# Side chains at the interface of a minibinder and a helix-turn-helix domain protein

Our target was a helix-turn-helix domain protein: MRSDAFIHDLIDWIDNNIEGRLDLDTVSERAGYSKWHLQRMFKEHTGYPLGEYIRSQKLKKSADRLTTSNEPILNVAISLGFDSQQSFNRSFKRQFGKAPGAWRRSVVQQHSKSLQS

Our starting design was a minibinder of 92 residues: MSKEEILKLLDEILELIRSPQFRGPGKEAVLDAITIRLKKINEGVKKDFPEKIKEVVKKIDEIFEVIEKMEQGEEGIPELEDKVKELKKILQ

The two are predicted to dock like this:
């Protein structure tokens, strides 16, 4: 199997399974490679660390859920496999510039203003 | 959503504002709980009381402005409570 086709298939699979509490162990087991080898292959092909890719996709999914649901922030964090709300808050803020609560408030305020028109 | 359900959400927001958690380490959870209820009120008013939506949205925006000031360190609990009471009056 060509490694570029394999990595594309892996990316598609990750993106379609991100809500399943996906982690590097699960991805490695599915791919049939050691974590070390898979991370090397992914980085060589994409230029990105695999672990950071998975984390970024989890954070994107979490932002979507904060926008589209009324779930408590802790429940969102746990469902996507973060160890604590504290860890989730730091990672979310690093990626989006705001903590999750402030993010949700800004989205609600913006949607509220759009209802005026 | 019924008018009674909307008024209940507003009473819950007032209870949250008055809670000891809002003045301590639980503040972020209280703010999020208030936010979710304001979101439900917006959606309910748009759907079932559209004649009031402009007035409600303006008041909700004022509520979020007070919350922003409080996050910057300003005192705001009495003003926040007053704005929520004003919103309740619009919907009674």
């Amino acid at each position: 199997m060509r490694s570029d086709a394999f990595i594309h298939d892996l990316i598609d699979w990750i993106d379609n399974n991100i809500e399943g509490r996906l982690d590097l162990d699960t991805v490695s087991e599915r791919a049939g490679y050691s974590k070390w080898h898979l991370q090397r292959m992914f980085k060589e092909h994409t230029g990105y660390p695999l672990g950071e890719y998975i984390r970024s996709q989890k954070l994107k999914k979490s932002a979507d859920r904060l926008t589209t649901s009324n779930e408590p922030i802790l429940n969102v964090a746990i469902s996507l496999g973060f160890d604590s709300q504290q860890s989730f808050n730091r990672s979310f803020k690093r990626q989006f510039g705001k903590a999750p609560g402030a993010w949700r408030r800004s989205v609600v305020q913006q949607h509220s203003k759009s209802l005026q028109s | 959503m019924s008018k009674e359900e909307i008024l209940k959400l507003l009473d819950e927001i007032l209870e949250l504002i008055r809670s000891p958690q809002f003045r301590g380490p639980g503040k972020e959870a209280v703010l999020d709980a208030i936010t979710i209820r304001l979101k439900k009120i917006n959606e309910g008013v748009k759907k079932d009381f559209p004649e009031k939506i402009k007035e409600v949205v303006k008041k909700i925006d004022e509520i979020f402005e007070v919350i922003e000031k409080m996050e910057q360190g300003e005192e705001g609990i009495p003003e926040l409570e007053d704005k929520v009471k004003e919103l309740k009056k619009i919907l009674q």

The site lay mainly along a target helix carrying Arg104, Arg105, Val108 and, farther on, Ser112 and Leu115, together with a neighboring patch around Asn70 and Ile73. The binder faced it with its second and third helices. All the structures here were predicted, and every verdict on binding was computed from them, not measured.

Each variant was made from the best design up to that point, which we'll call the baseline, and was compared with it.

## Where the helices met

We begin on the binder's second helix, with phenylalanine in place of Asp32. This swap was predicted to be very harmful. The aspartate had rested against target Ile73 and formed a salt bridge with target Arg104. The variant had no reliable binding pose, so we can only infer the cause: a bulky, uncharged ring was probably a poor substitute for a small acid beside an arginine.

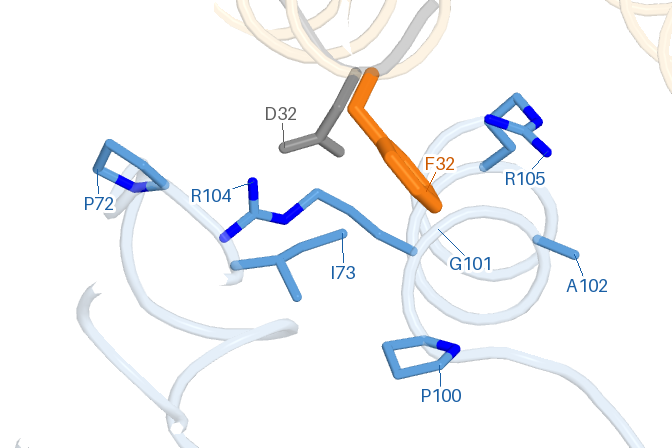
Phenylalanine in place of Asp32, laid onto the earlier pose near target Ile73, Arg104 and Arg105, with the old side chain gray, the new one orange and target residues blue. These views use one predicted model apiece and draw its polar contacts as dashes; only those that persist from model to model count as bonds in the text.

Farther along that helix, with histidine in place of Asn42, computed binding went down. The asparagine had made a hydrogen bond to target Ser112 and touched target Leu115. Losing those contacts may have mattered, but the variant's placement was too uncertain to show what histidine did instead.

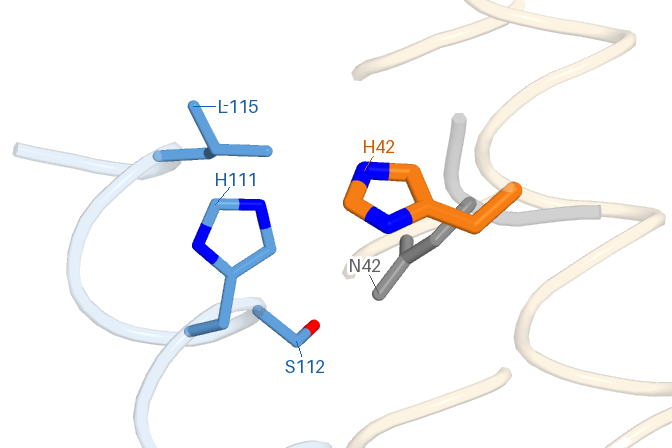
Histidine in place of Asn42, with target His111, Ser112 and Leu115.

On the third helix, threonine in place of Phe64 was predicted to weaken binding severely. The ring had lain across target Arg105, Val108 and Gln109. Long polar side chains such as arginine have hydrocarbon stems that a ring can cover, and threonine was probably too small for that job. No trustworthy pose emerged, and the starting design remained the baseline.

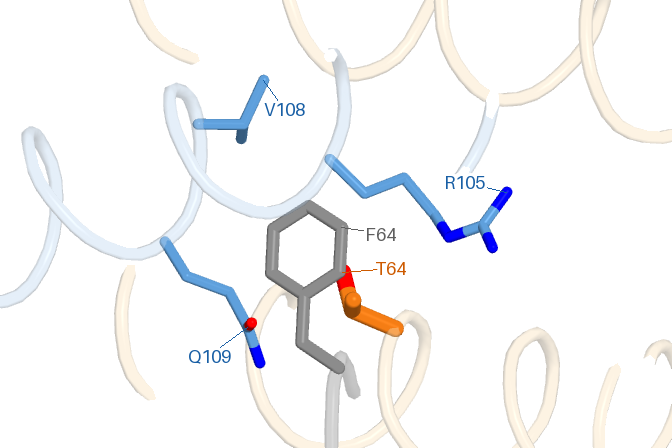
Threonine in place of Phe64, with target Arg105, Val108 and Gln109.

Next came isoleucine in place of Lys39, on the second helix, and the predicted effect was positive. The lysine had hydrogen-bonded to the backbone of target Thr67 and touched target Val108, whereas isoleucine leaned on target Arg104.

The whole binder also shifted. Its Glu28 traded a salt bridge with target Arg105 for hydrogen bonds to target Gln85 and Asn89, and its Leu31 left that arginine too. Binder Asp32 lost its packing against target Arg104 but kept the salt bridge and gained a hydrogen bond to the backbone of target Ile73. The benefit may have come from this reseating as much as from the new side chain. This variant became the baseline.

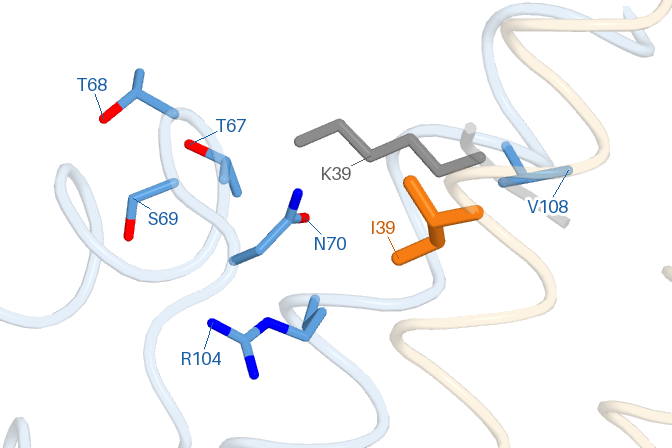
Isoleucine in place of Lys39, with target Thr67, Asn70, Arg104 and Val108.

## Around the rim of the site

Arginine in place of the binder's Glu71, on the third helix, was expected to reduce affinity. The glutamate had formed a salt bridge with target Arg105. The new arginine found no lasting partner, and the binder sat differently, as might happen when a positive charge is set opposite another.

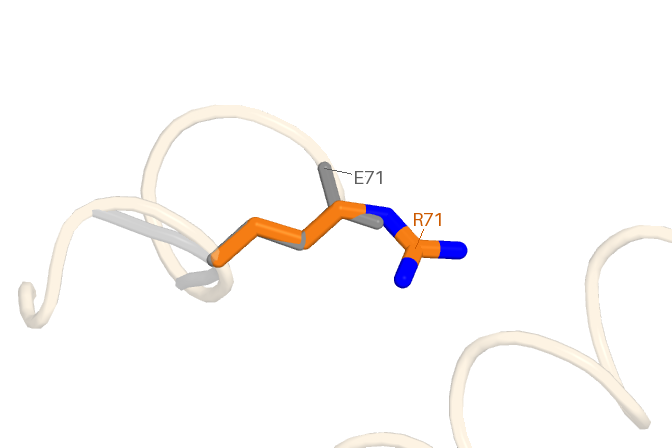
Arginine in place of binder Glu71, with the old binder laid onto the new pose.

With glutamine in place of Ala29, on the second helix, computed binding went up. Alanine had made no regular contact with the target, while the longer glutamine reached target Gln85 and hydrogen-bonded to it. That extra reach plausibly put an idle position to use, and the swap was carried forward.

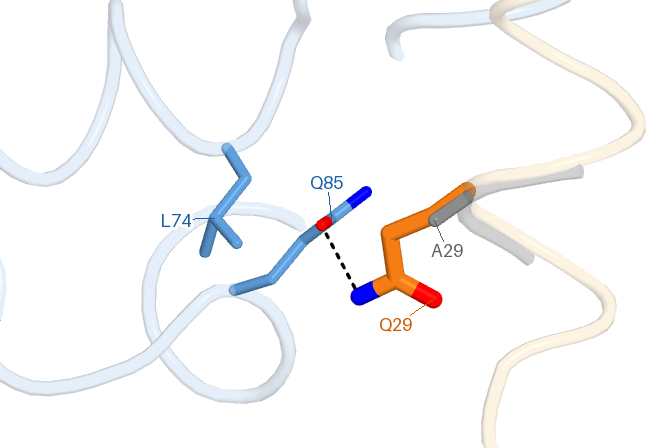
Glutamine in place of Ala29, with target Leu74 and Gln85.

At the other end of that helix, histidine in place of Lys46 was predicted to be harmful. In the baseline, the lysine lay against target His111, whereas histidine touched target Leu115. Meanwhile, binder Asn42 lost contact with target Val108, and binder Asp61 lost a hydrogen bond to target Ser112. The cost may therefore have been spread among neighbors. The lysine stayed.

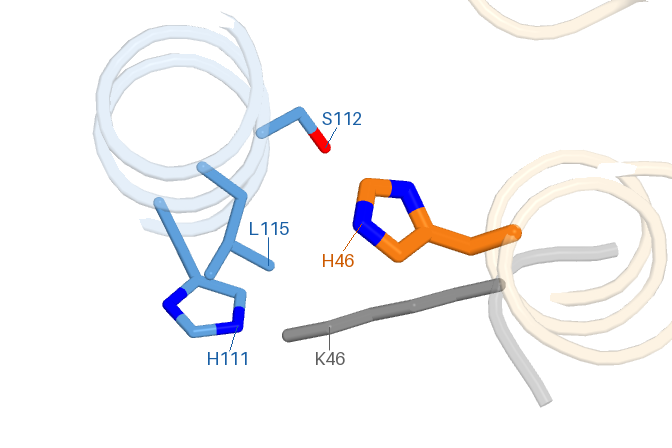
Histidine in place of Lys46, with target His111, Ser112 and Leu115.

## The early turns of the second helix

Glutamate in place of Asp32 was predicted to weaken binding greatly. By now the aspartate was touching target Ile73, hydrogen-bonding to its backbone and pairing with target Arg104. Glutamate kept the charge and added just a methylene group, yet the variant could not be placed reliably. Taken with the phenylalanine result, this suggested that the position needed a short side chain and that charge alone was not enough.

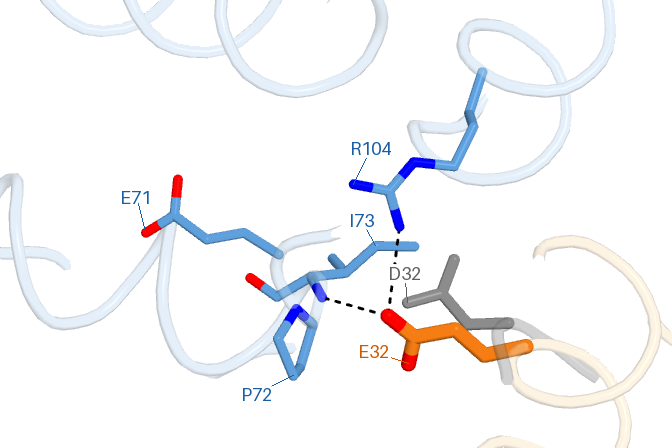
Glutamate in place of Asp32, with target Pro72, Ile73 and Arg104.

For lysine in place of Glu28, the predicted effect was strongly negative. The glutamate had hydrogen-bonded to target Gln85 and Asn89. Lysine held on to nothing consistently, and the binder took up another pose. Either the lost bonds or the new positive charge, near an arginine-bearing surface, could have been responsible.

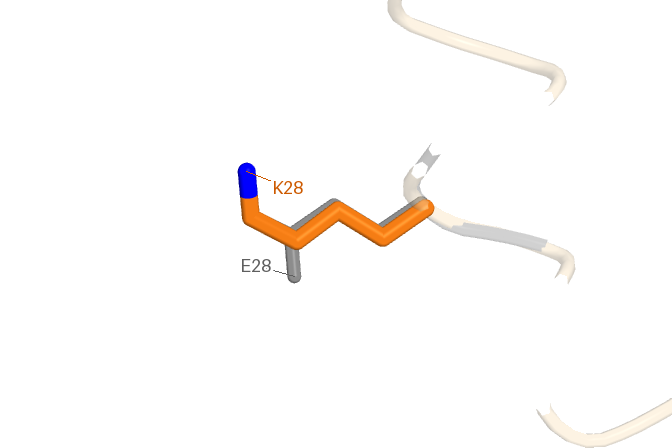
Lysine in place of Glu28, with the old binder laid onto the new pose.

The following variant combined isoleucine in place of Phe22 with leucine in place of Glu28, and it was expected to enhance affinity. Position 22, in a binder loop, had no persistent target contact before or after. Leucine only grazed target Gln85 and Asn89. Elsewhere, binder Gln29 gained contact with target Leu74 and binder Phe64 with target Gln109, while binder Ile67 came away from target Arg105.

These contacts did not clearly explain the gain, and neither swap can take the credit alone. Still, the hydrogen bonds of Glu28 appeared dispensable, which made charge the likelier problem with lysine. Both swaps entered the baseline.

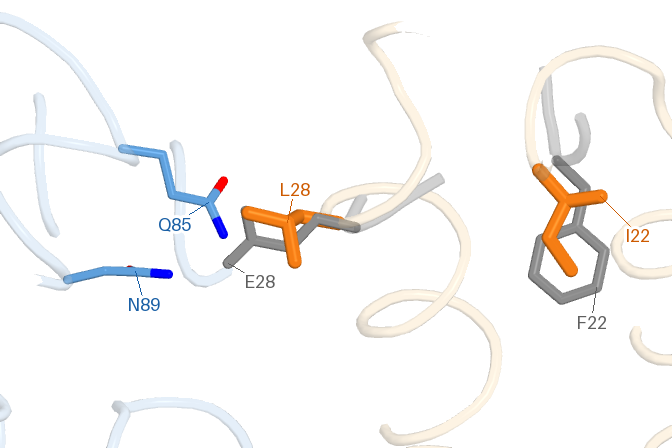
Leucine in place of Glu28 and isoleucine in place of Phe22, with target Gln85 and Asn89.

Histidine in place of Gln29 was predicted to be harmless, with binding about level. It kept the contact with target Leu74 but lacked the hydrogen bond to target Gln85. Reaching this patch may thus have mattered more than making that particular bond. The baseline kept its glutamine.

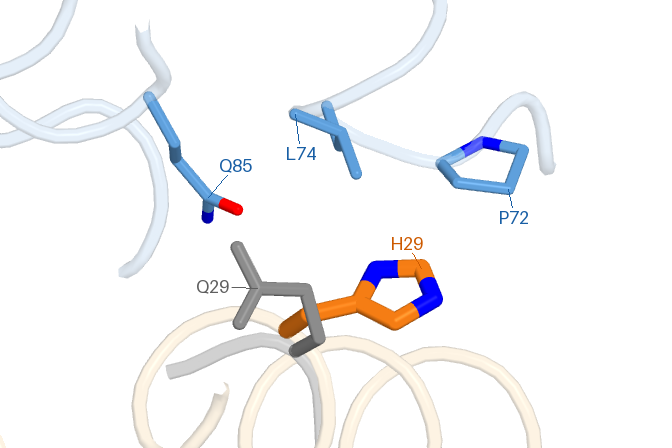
Histidine in place of Gln29, with target Pro72, Leu74 and Gln85.

## Beside target Asn70 and Arg104

With serine in place of Gln29 and asparagine in place of Ile36, both on the second helix, computed binding fell sharply. Serine lost the bond to target Gln85 and scarcely reached target Leu74. Asparagine stayed against target Asn70 and Arg104, as isoleucine had, and added hydrogen bonds to the backbone of the former and to the latter. Binder Ile53 also met target Leu115, and binder Ile67 met target Arg105.

Notice that new hydrogen bonds did not rescue the design. A polar group has to shed water to enter an interface, and its bonds may not repay that cost. With the swaps made together, however, we cannot divide the blame.

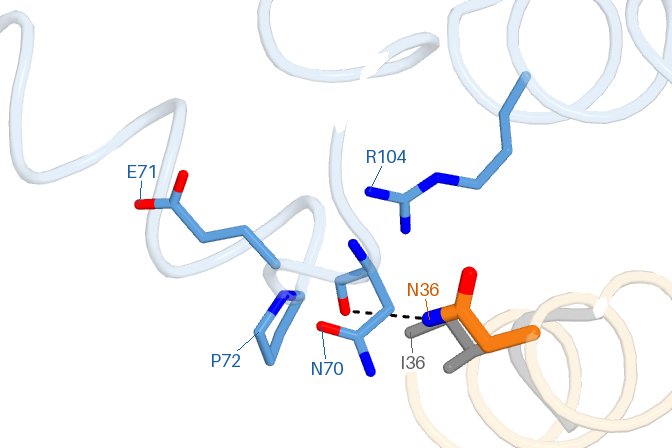
Asparagine in place of Ile36, with target Asn70, Glu71, Pro72 and Arg104.

Alanine in place of Ile39 left computed binding essentially unchanged. The contact with target Arg104 gave way to glancing ones with target Asn70 and Val108, and binder Ile67 settled against target Arg105. This suggested that the earlier gain at position 39 owed more to removing lysine than to adding isoleucine's bulk. Isoleucine was retained.

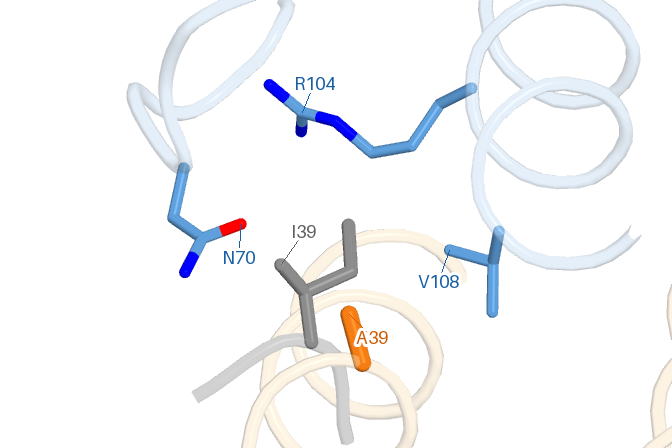
Alanine in place of Ile39, with target Asn70, Arg104 and Val108.

## The third helix and target Arg105

Aspartate in place of Phe64 was expected to reduce affinity greatly. The aspartate formed a salt bridge with target Arg105 and a hydrogen bond to target Gln109, but lacked the ring's contact with target Val108. Binder Thr35 and Ile67 also picked up interactions with target Arg105, while binder Ile36 lost its hold on target Arg104. Apparently the added polar bonds could not replace a broad nonpolar surface.

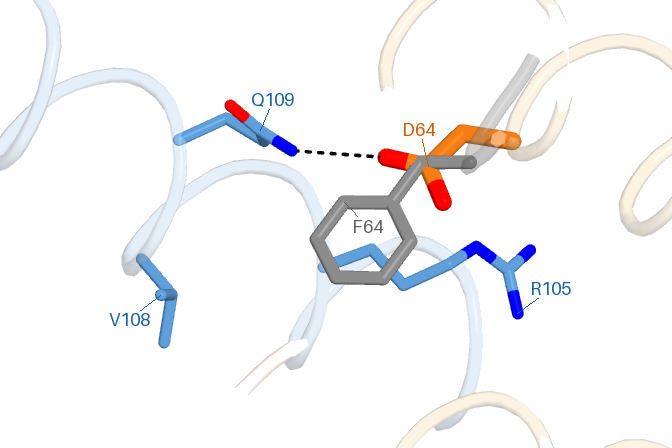
Aspartate in place of Phe64, with target Arg105, Val108 and Gln109.

Arginine in place of the binder's Glu71 then came up again, on the newer baseline, and was predicted to be very harmful. Once more the salt bridge to target Arg105 vanished, the arginine had no stable contact, and the pose changed. The same direction in both backgrounds supported a preference for an acid here, although the contacts did not explain the larger penalty.

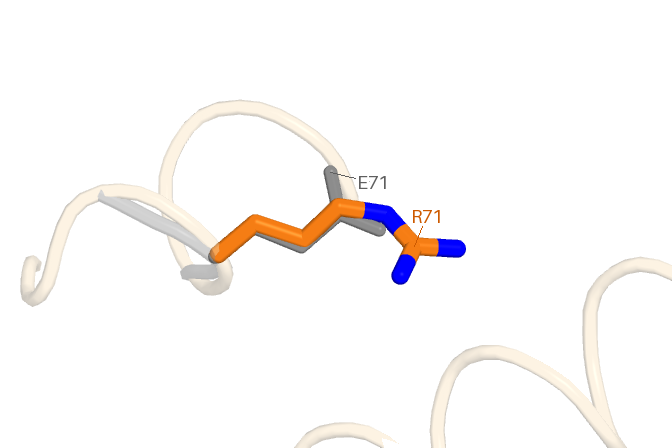
Arginine in place of binder Glu71, with the old binder superimposed on the variant's pose.

Glutamate in place of Phe64 sent computed binding far down. No dependable pose was found, so nothing showed what replaced the ring's contacts with target Arg105, Val108 and Gln109. Threonine, aspartate and glutamate had all fared badly here, and the simplest inference was that this position needed hydrophobic bulk.

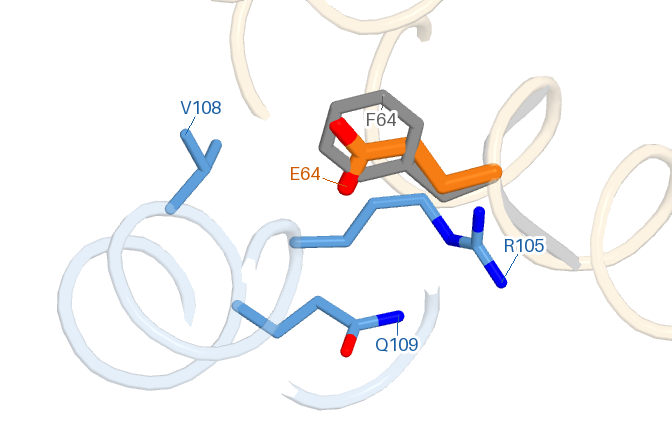
Glutamate in place of Phe64, laid onto the earlier pose, with target Arg105, Val108 and Gln109.

## Along the target helix

On the second helix, tryptophan in place of Asn42 was predicted to strengthen binding. In this baseline the asparagine only brushed target Val108. Tryptophan spread over target Val107, Val108 and His111 and hydrogen-bonded to that histidine. Binder Ile53 also gained contact with target His111, though binder Phe64 lost touch with target Gln109.

Tryptophan offers a wide nonpolar face together with a hydrogen-bond donor, which seemed to suit this patch. The smaller, more polar histidine, tried on the starting design, may have been unable to cover it. Tryptophan joined the baseline.

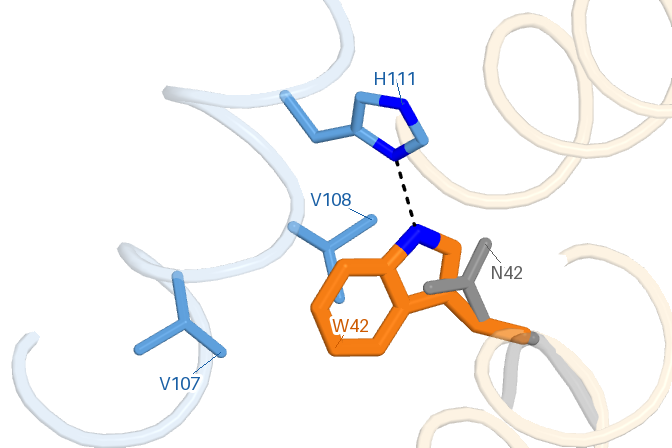
Tryptophan in place of Asn42, with target Val107, Val108 and His111.

For tyrosine in place of Ile39 together with tyrosine in place of the binder's Glu71, the predicted effect was heavily negative. Isoleucine had rested on target Arg104, and glutamate had paired with target Arg105. The variant gave no convincing pose. Crowding at position 39, the missing charge at position 71, or both could have been the cause, and neither swap was kept.

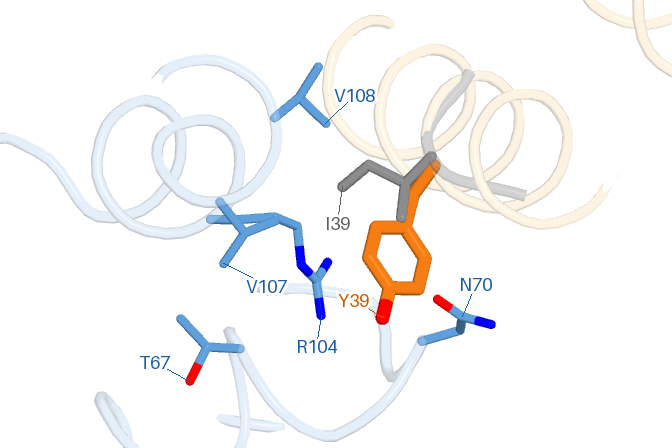
Tyrosine in place of Ile39, laid onto the earlier pose, with target Thr67, Asn70, Arg104, Val107 and Val108.

## The interface as a whole

The best design of the series had this sequence: MSKEEILKLLDEILELIRSPQIRGPGKLQVLDAITIRLIKIWEGVKKDFPEKIKEVVKKIDEIFEVIEKMEQGEEGIPELEDKVKELKKILQ

It differed from the start by carrying Ile22, Leu28, Gln29, Ile39 and Trp42, and its predicted binding was far better.

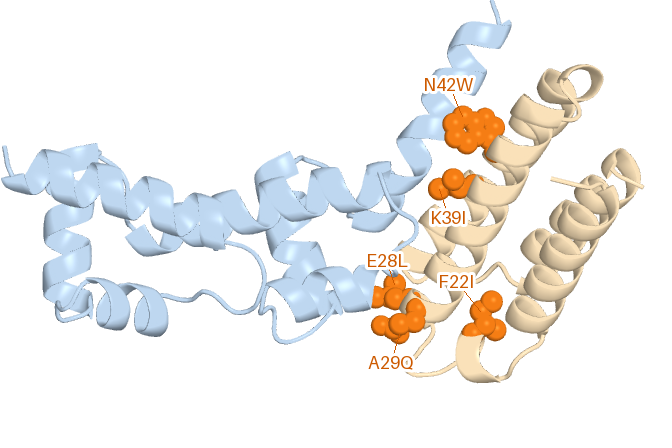
The final complex, with the target pale blue, the binder pale orange and the side chains that differ from the start as orange spheres.

So what did this target want from a binder? The predictions favored acids facing its arginines: a short aspartate at binder position 32 for target Arg104 and the Ile73 backbone, and glutamate at binder position 71 for target Arg105. They also favored large rings along the target helix, with binder Phe64 over target Arg105 and Val108, and binder Trp42 over target Val107, Val108 and His111.

Other binder positions allowed more choice. Glutamine or histidine served at 29, and isoleucine or alanine at 39. Leucine at 28 and isoleucine at 36 belonged to the favored design, though the evidence for each came from paired swaps.

The predictions argued against positive charge at binder positions 28, 39 and 71, a larger side chain at 32, and histidine at 42 or 46. They also disfavored trading the ring at 64 for a small polar or acidic side chain, even when that brought a new salt bridge.